The target is the copper chaperone CopZ from Chitinophagaceae.

Target sequence: MELITFKTNINNASALQRVTPLLNATIGSTNWQLDIAGAENTLKVYAPGIVNETQVLDAIHKAGFMAVNIEDFYAIY

Starting nanobody, numbered sequentially along the chain: QLQLVESGGGLVQAGGSMRLSCAASRNIRYWTMGWHRQAPGKQRELVAKIDVYGTDYADSVKGRFTISRDNTKNTVYLQMNSLKVEDTAVYYCAALPPFSSLYYWGQGTQVTVSS

Folding the sequences together gives this model.
């Protein structure tokens, strides 16, 4: 099982409610966790082979939010 | 690690056209991408920018230059038409990931416009 982690701007319960149907449809309801209590607003995706980074990014963008693979974000620092 | 590789530069006569390419080694979907240039003895300046909202251009190139992207190839282009001697510069590809305040830069490609 692969783990892909994204930094997001999904930072409150209302935003989480709006994004949840799209993430469930894209990834499956048991295959992701979004942490909005921490400073990073991180989405963890447990991708069992079919779901790719682009599909996750597109789902988040369709919901009105933005994400970046955390490896690309931290590569600058 | 992200690599940005510019290509397509060279020597061209005034009035001519040239297309620059910038190939990225990472998925640049939804990133802000841009072209900057630096003429000798001058500061680096923004030429063109593309993001999720659209494109933007320096006044000096508007109507002559077009930025575009192909996200399936992770590549950004700069089409330069009606080139002028004052367009002579090293052109740099720049990438800004979401939430970042620091740009990634390519190595640059020389564009020389002769009269």
């Amino acid at each position: 099982m692969e783990l892909i982690t994204f930094k997001t701007n999904i930072n409150n319960a209302s935003a989480l409610q709006r994004v949840t149907p799209l993430l469930n449809a894209t990834i499956g309801s048991t295959n992701w966790q979004l942490d909005i209590a921490g400073a990073e607003n991180t989405l963890k995706v447990y991708a069992p082979g079919i779901v790719n980074e682009t599909q996750v990014l597109d789902a988040i963008h369709k919901a009105g939010f933005m994400a970046v693979n955390i490896e690309d974000f931290y590569a600058i620092y | 690690q992200l690599q940005l590789v510019e290509s397509g530069g060279g020597l061209v006569q005034a009035g001519g056209s040239m297309r620059l390419s910038c190939a990225a080694s990472r998925n640049i979907r939804y990133w802000t991408m841009g072209w900057h240039r630096q003429a000798p003895g001058k500061q680096r300046e923004l030429v063109a920018k593309i993001d999720v909202y659209g494109t933007d251009y320096a006044d000096s190139v508007k109507g002559r230059f077009t930025i575009s992207r192909d996200n399936t190839k992770n590549t950004v282009y700069l089409q330069m038409n009606s080139l002028k001697v004052e367009d002579t510069a090293v052109y740099y590809c720049a990438a800004l990931p979401p939430f970042s305040s620091l740009y990634y830069w390519g190595q640059g490609t020389q564009v020389t416009v002769s009269s």

All structures and binding effects here are computational predictions, not measurements.

The first step makes the substitution I28V in the binder's CDR1, where Ile28 has no steady contact with the target. When it is modeled, the complex is greatly stabilized, and the variant becomes the working design. Val28 makes no steady contact either. Elsewhere, binder Arg26 gains a salt bridge to target Glu53, binder Trp31 meets target Val68, and binder Ser100 replaces Phe99 against target Phe73. The effect is probably indirect, with the smaller side chain letting the loops settle differently.

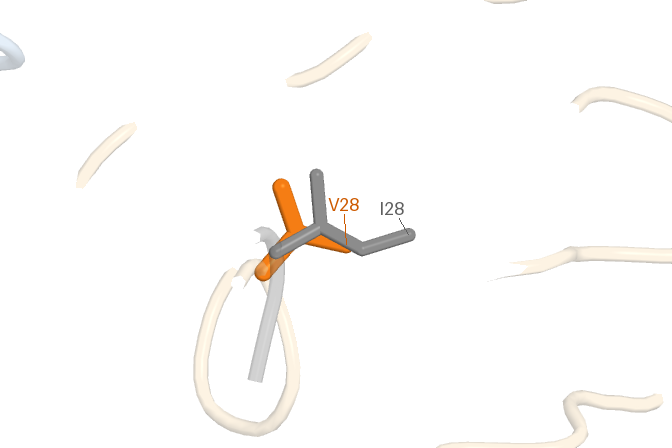
I28V is shown with the old side chain gray and the new one orange; target residues, blue in close-ups, are too distant to appear. Throughout, dashed lines are the polar contacts of just the one model drawn; the text counts only contacts that most of the models share.

The next step combines Y30I and W31F in CDR1. Tyr30 lies against target Leu57, Asp58, His61 and Met66 and hydrogen-bonds to Asp58, while Trp31 rests on target Val68 and Asp72. The pair is expected to weaken binding greatly. No reliable placement emerges for the binder. Losing the tyrosine's ring and hydroxyl, or shrinking the tryptophan, could each be responsible.

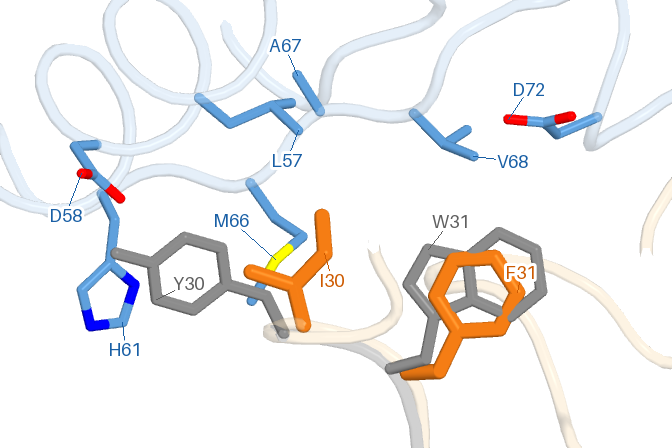
Y30I and W31F are overlaid on the earlier pose, near target Leu57, Asp58, His61, Met66, Val68 and Asp72.

In CDR3, P97T and P98F replace Pro97, which touches target Ile76, and Pro98, which touches target Met66 and Val68. The model indicates severely impaired binding, with no dependable pose. Prolines restrict the backbone, so these two may hold the loop in shape as well as supplying compact nonpolar surface.

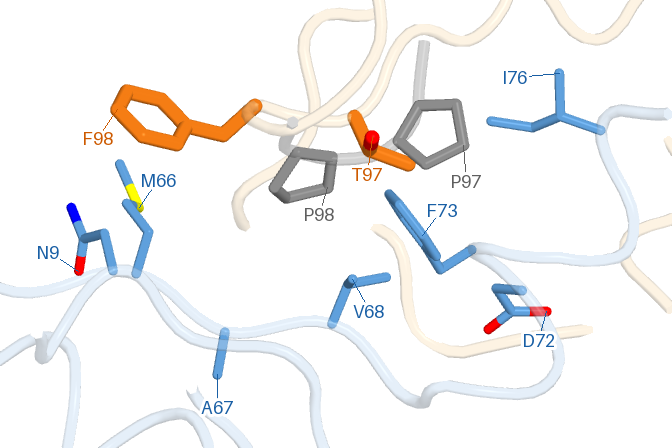
P97T and P98F appear with target Met66, Val68, Phe73 and Ile76.

W31H and P98W change two binder residues that share target Val68, with Trp31 also touching target Asp72 and Pro98 target Met66. Predicted affinity is heavily compromised, and the binding geometry is uncertain. Histidine offers less nonpolar surface than tryptophan, and a tryptophan may be too bulky for the proline's place.

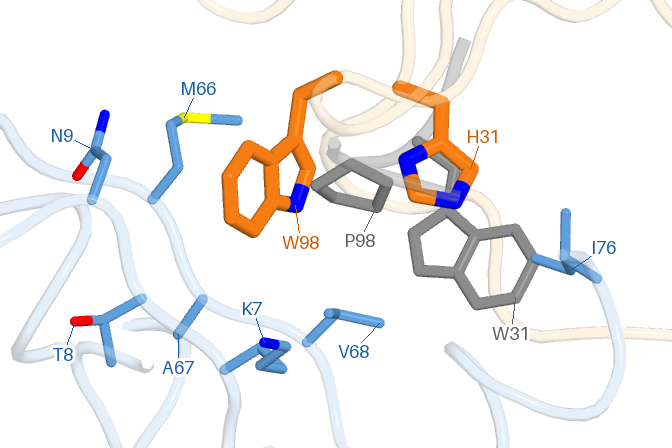
W31H and P98W are drawn near target Met66, Ala67 and Val68.

L102Y alters a CDR3 leucine that sits against target Ile76 and Tyr77. In the model, the complex is destabilized. Tyr102 keeps both contacts, but binder Ser100 loses a hydrogen bond to target Tyr77, suggesting that the larger ring disturbs the local fit.

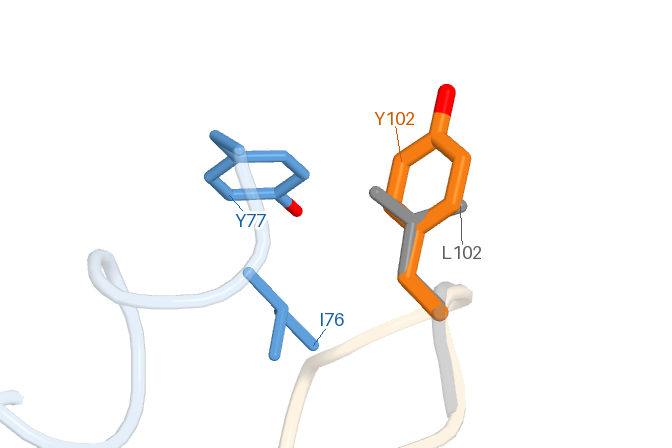
L102Y is shown beside target Ile76 and Tyr77.

S101E and L102P replace the same leucine and its neighbor Ser101, which only grazes target Tyr77. The expectation is much weaker binding. The binder cannot be placed with confidence. Proline may distort the loop, and glutamate may be repelled by a target region that already carries Glu71 and Asp72.

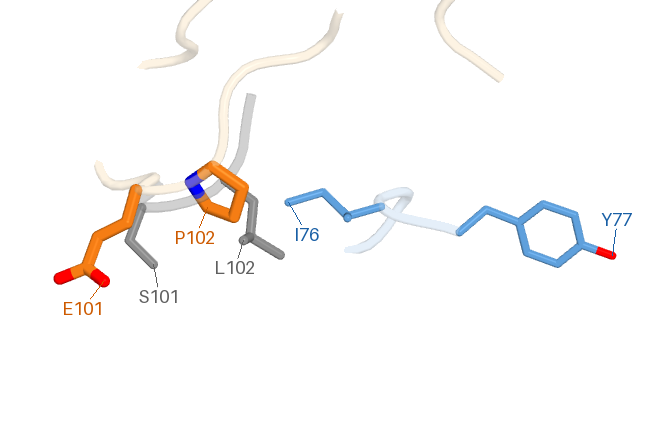
S101E and L102P appear with target Ile76 and Tyr77.

Y30S and L102I change the binder tyrosine bonded to target Asp58 and the leucine on target Ile76 and Tyr77. Model output points to strongly impaired binding, without a trustworthy pose. Serine is probably too short to cover the tyrosine's patch, though the branching of isoleucine may also contribute.

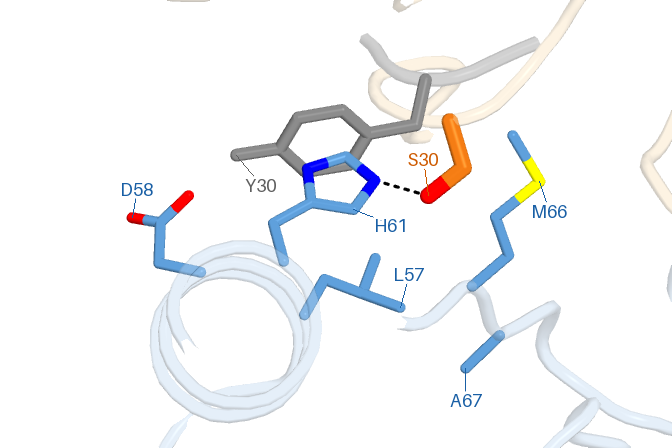
Y30S is shown with target Leu57, Asp58, His61 and Met66.

In CDR2, V52I lengthens a valine that contacts target Met66. Predicted affinity is essentially unaltered, and the working design keeps Val52. Ile52 only brushes target His61 and Met66, so the extra carbon seems to add no useful packing.

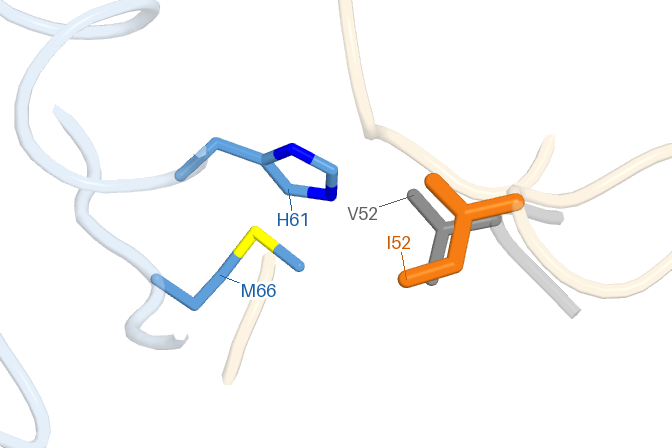
V52I is drawn next to target His61 and Met66.

W31Y exchanges the binder's aromatic side chain on target Val68 and Asp72. When it is modeled, the complex is strongly destabilized. Tyr31 retains both contacts and adds a hydrogen bond to Asp72, while binder Arg26, Phe99 and Leu102 gain contacts with target Glu71, Phe73 and Tyr74, respectively. However, binder Pro97 leaves target Ile76, and binder Ser100 loses target Phe73 and Tyr77. These mixed changes do not readily explain so large a penalty, although tryptophan's broader ring may help seat CDR3.

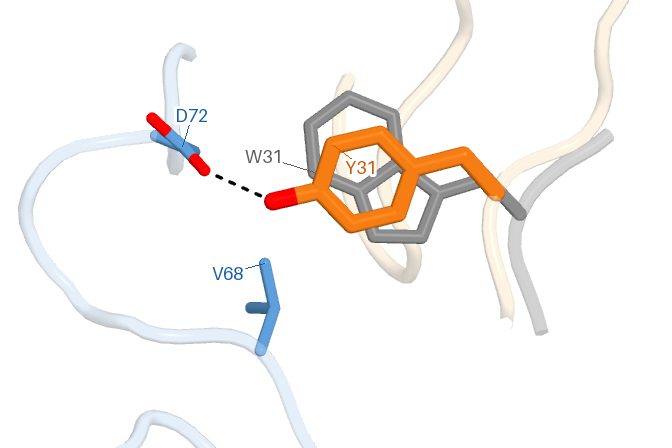
W31Y appears with target Val68 and Asp72.

P98Y and F99L act on CDR3, where Pro98 touches target Met66 and Val68, and Phe99 spans target Lys7, Thr8, Asn9, Met66, Ala67 and Val68. Binding is predicted to be far weaker, and no clear pose results. Tyrosine may crowd the proline's site, and leucine lacks the flat face that phenylalanine can lay across the target's strands.

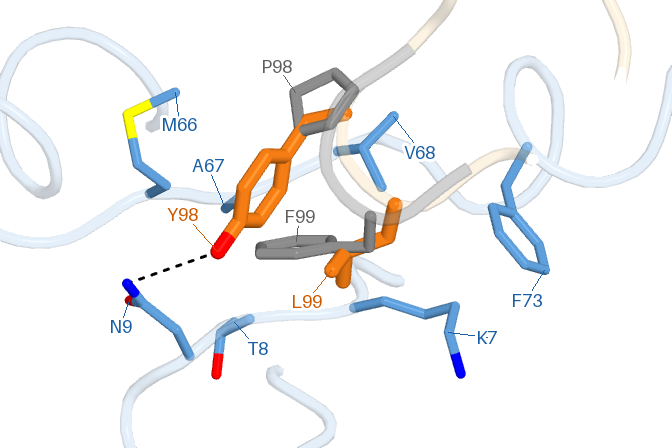
P98Y and F99L are shown near target Lys7 to Asn9 and Met66 to Val68.

Y30N and P97Y replace the binder tyrosine beside target Asp58 and His61 and the proline on target Ile76. The model reports greatly impaired binding and leaves the interface unresolved. Asparagine can hydrogen-bond but probably cannot match the ring's packing, while tyrosine at position 97 may reshape CDR3.

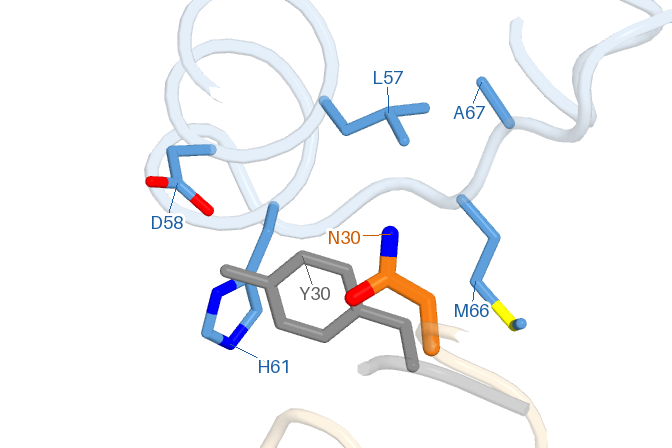
Y30N is drawn with target Leu57, Asp58, His61 and Met66.

F99D alone changes the binder phenylalanine lying across target Lys7 to Asn9 and Met66 to Val68. Computed affinity is severely compromised, with no reliable pose. Despite the nearby target lysine, the site seems to need a large nonpolar group, and a short, charged aspartate would be costly to bury.

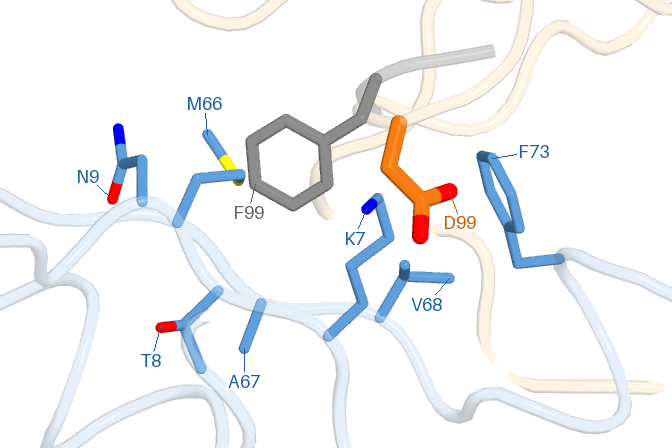
F99D is overlaid on the earlier pose, near target Lys7 to Asn9, Met66 to Val68 and Phe73.

N27S shortens a CDR1 asparagine that hydrogen-bonds to target Thr54. The modeled complex is largely unaffected, and Asn27 stays. Ser27 makes only marginal contact with Thr54, which suggests that the hydrogen bond contributes little.

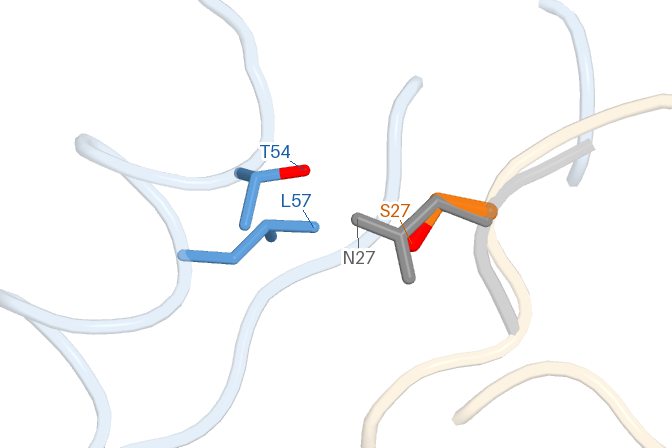
N27S appears beside target Thr54 and Leu57.

S100V and L102M follow in CDR3, where Ser100 touches target Phe73 and hydrogen-bonds to target Tyr77, and Leu102 meets target Ile76 and Tyr77. The pair is expected to weaken binding. Val100 contacts target Phe73 and Ile76, and Met102 keeps only Ile76. Binder Phe99 regains target Phe73, but binder Arg26 and Pro97 lose target Glu53 and Ile76, respectively. The added nonpolar contact apparently fails to offset these losses and the release of Tyr77.

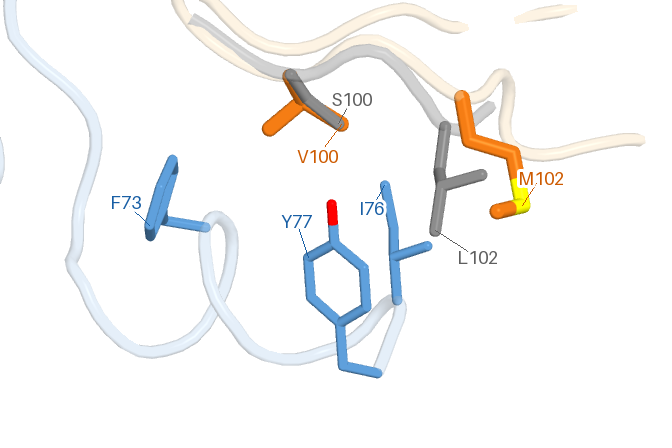
S100V and L102M are shown with target Phe73, Ile76 and Tyr77.

R26N and P97Y replace the binder arginine that forms salt bridges with target Glu53 and Asp72 and the proline on target Ile76. Model output shows sharply impaired binding, and the placement is uncertain. Removing the positive charge may matter, but every variant that replaces Pro97 fares badly, so the arginine's share is unknown.

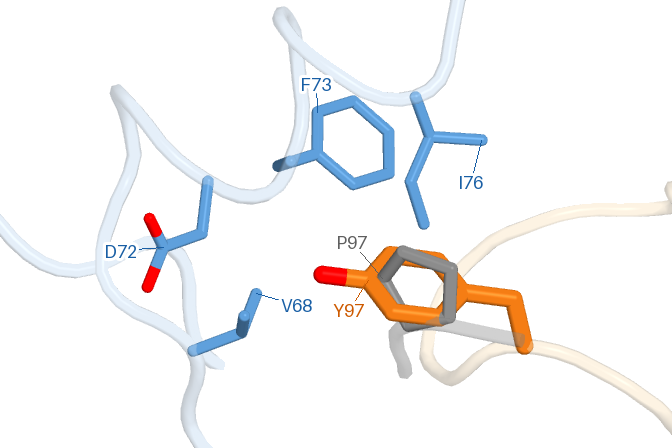
P97Y is drawn near target Val68, Asp72, Phe73 and Ile76.

R29T and S101R remove an arginine from CDR1 and add one to CDR3. Arg29 lies against target Thr54 and Asp58, forming a salt bridge with the latter, while Ser101 scarcely reaches target Tyr77. Predicted affinity is improved, and both substitutions join I28V in the working design. Thr29 has no steady target contact, and Arg101 makes a backbone hydrogen bond to Tyr77. That bond, or a positive charge near an acidic region, may help, but neither substitution is tested alone.

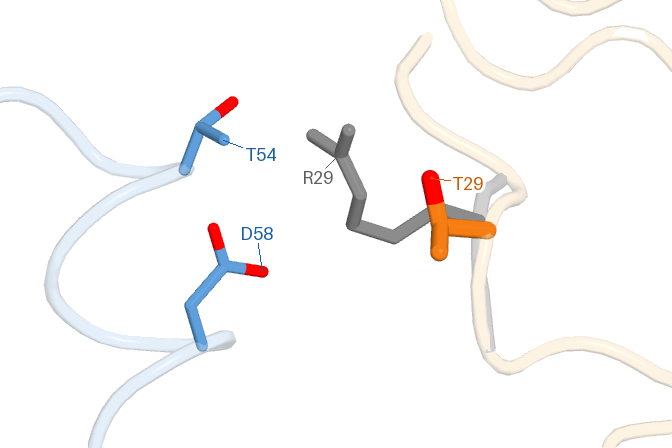
R29T appears with target Thr54 and Asp58.

S100R and L102G change the binder serine on target Phe73 and Tyr77 and the leucine on target Ile76 and Tyr77. When they are modeled, the complex is destabilized relative to the new working design. Arg100 rests on target Phe73 and hydrogen-bonds to its backbone, while Gly102 makes no steady contact. Binder Phe99 and Tyr104 gain target Phe73 and Tyr77, respectively, but binder Trp31, Pro97 and Arg101 lose their respective contacts with target Val68, Ile76 and Tyr77. Glycine may loosen the loop, and the long arginine may shift it.

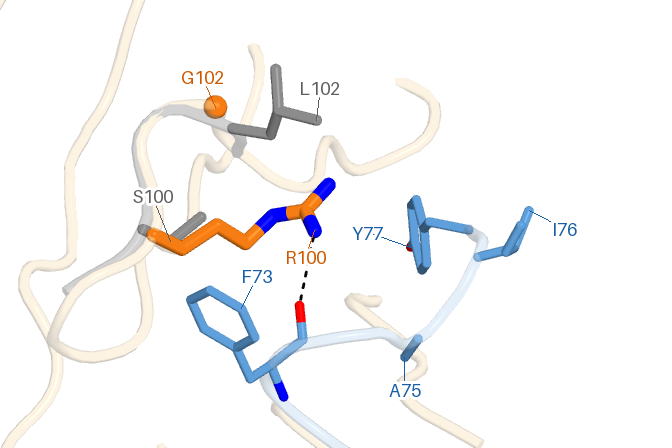
S100R and L102G are shown near target Phe73, Ala75, Ile76 and Tyr77.

The best design overall carries I28V, R29T and S101R. It has a confidently modeled interface and is predicted to bind far better than the starting nanobody.

Final sequence: QLQLVESGGGLVQAGGSMRLSCAASRNVTYWTMGWHRQAPGKQRELVAKIDVYGTDYADSVKGRFTISRDNTKNTVYLQMNSLKVEDTAVYYCAALPPFSRLYYWGQGTQVTVSS

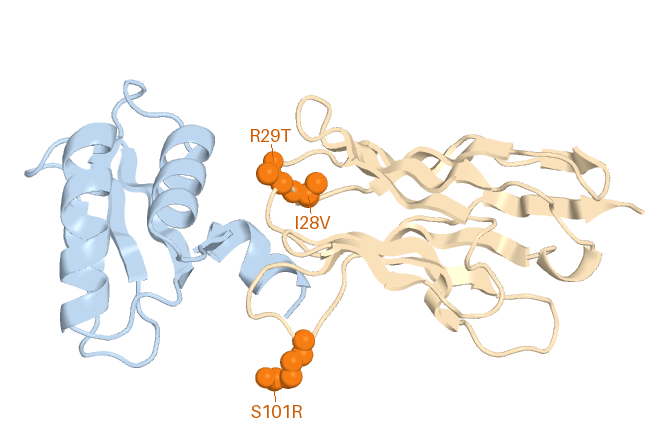
The whole final complex is shown with the target pale blue, the binder pale orange and the side chains from I28V, R29T and S101R as orange spheres.

Against this target, the predictions favor a binder with three large aromatic side chains: Tyr30 on the target patch around Asp58 and His61, Trp31 on target Val68 and Asp72, and Phe99 across target Lys7 to Asn9 and Met66 to Val68. Compact, rigid Pro97 and Pro98 complete the nonpolar core. Single substitutions support the importance of Trp31 and Phe99, whereas the case for Tyr30 and the prolines rests on paired changes.

Around that core, the favored binder holds target Ile76 and Tyr77 through a small polar Ser100, an aliphatic Leu102 and an aromatic Tyr104, and offers Arg26 to target Glu53 and Asp72. Valine is preferred to isoleucine at binder position 28 despite making no steady contact, and Thr29 with Arg101 is favored as a pair. Binder positions 27 and 52 tolerate the conservative changes tried. The predictions argue against shrinking the core aromatics, placing an acid at position 99, replacing the prolines or giving up the contacts with target Tyr77, even when new contacts appear in exchange.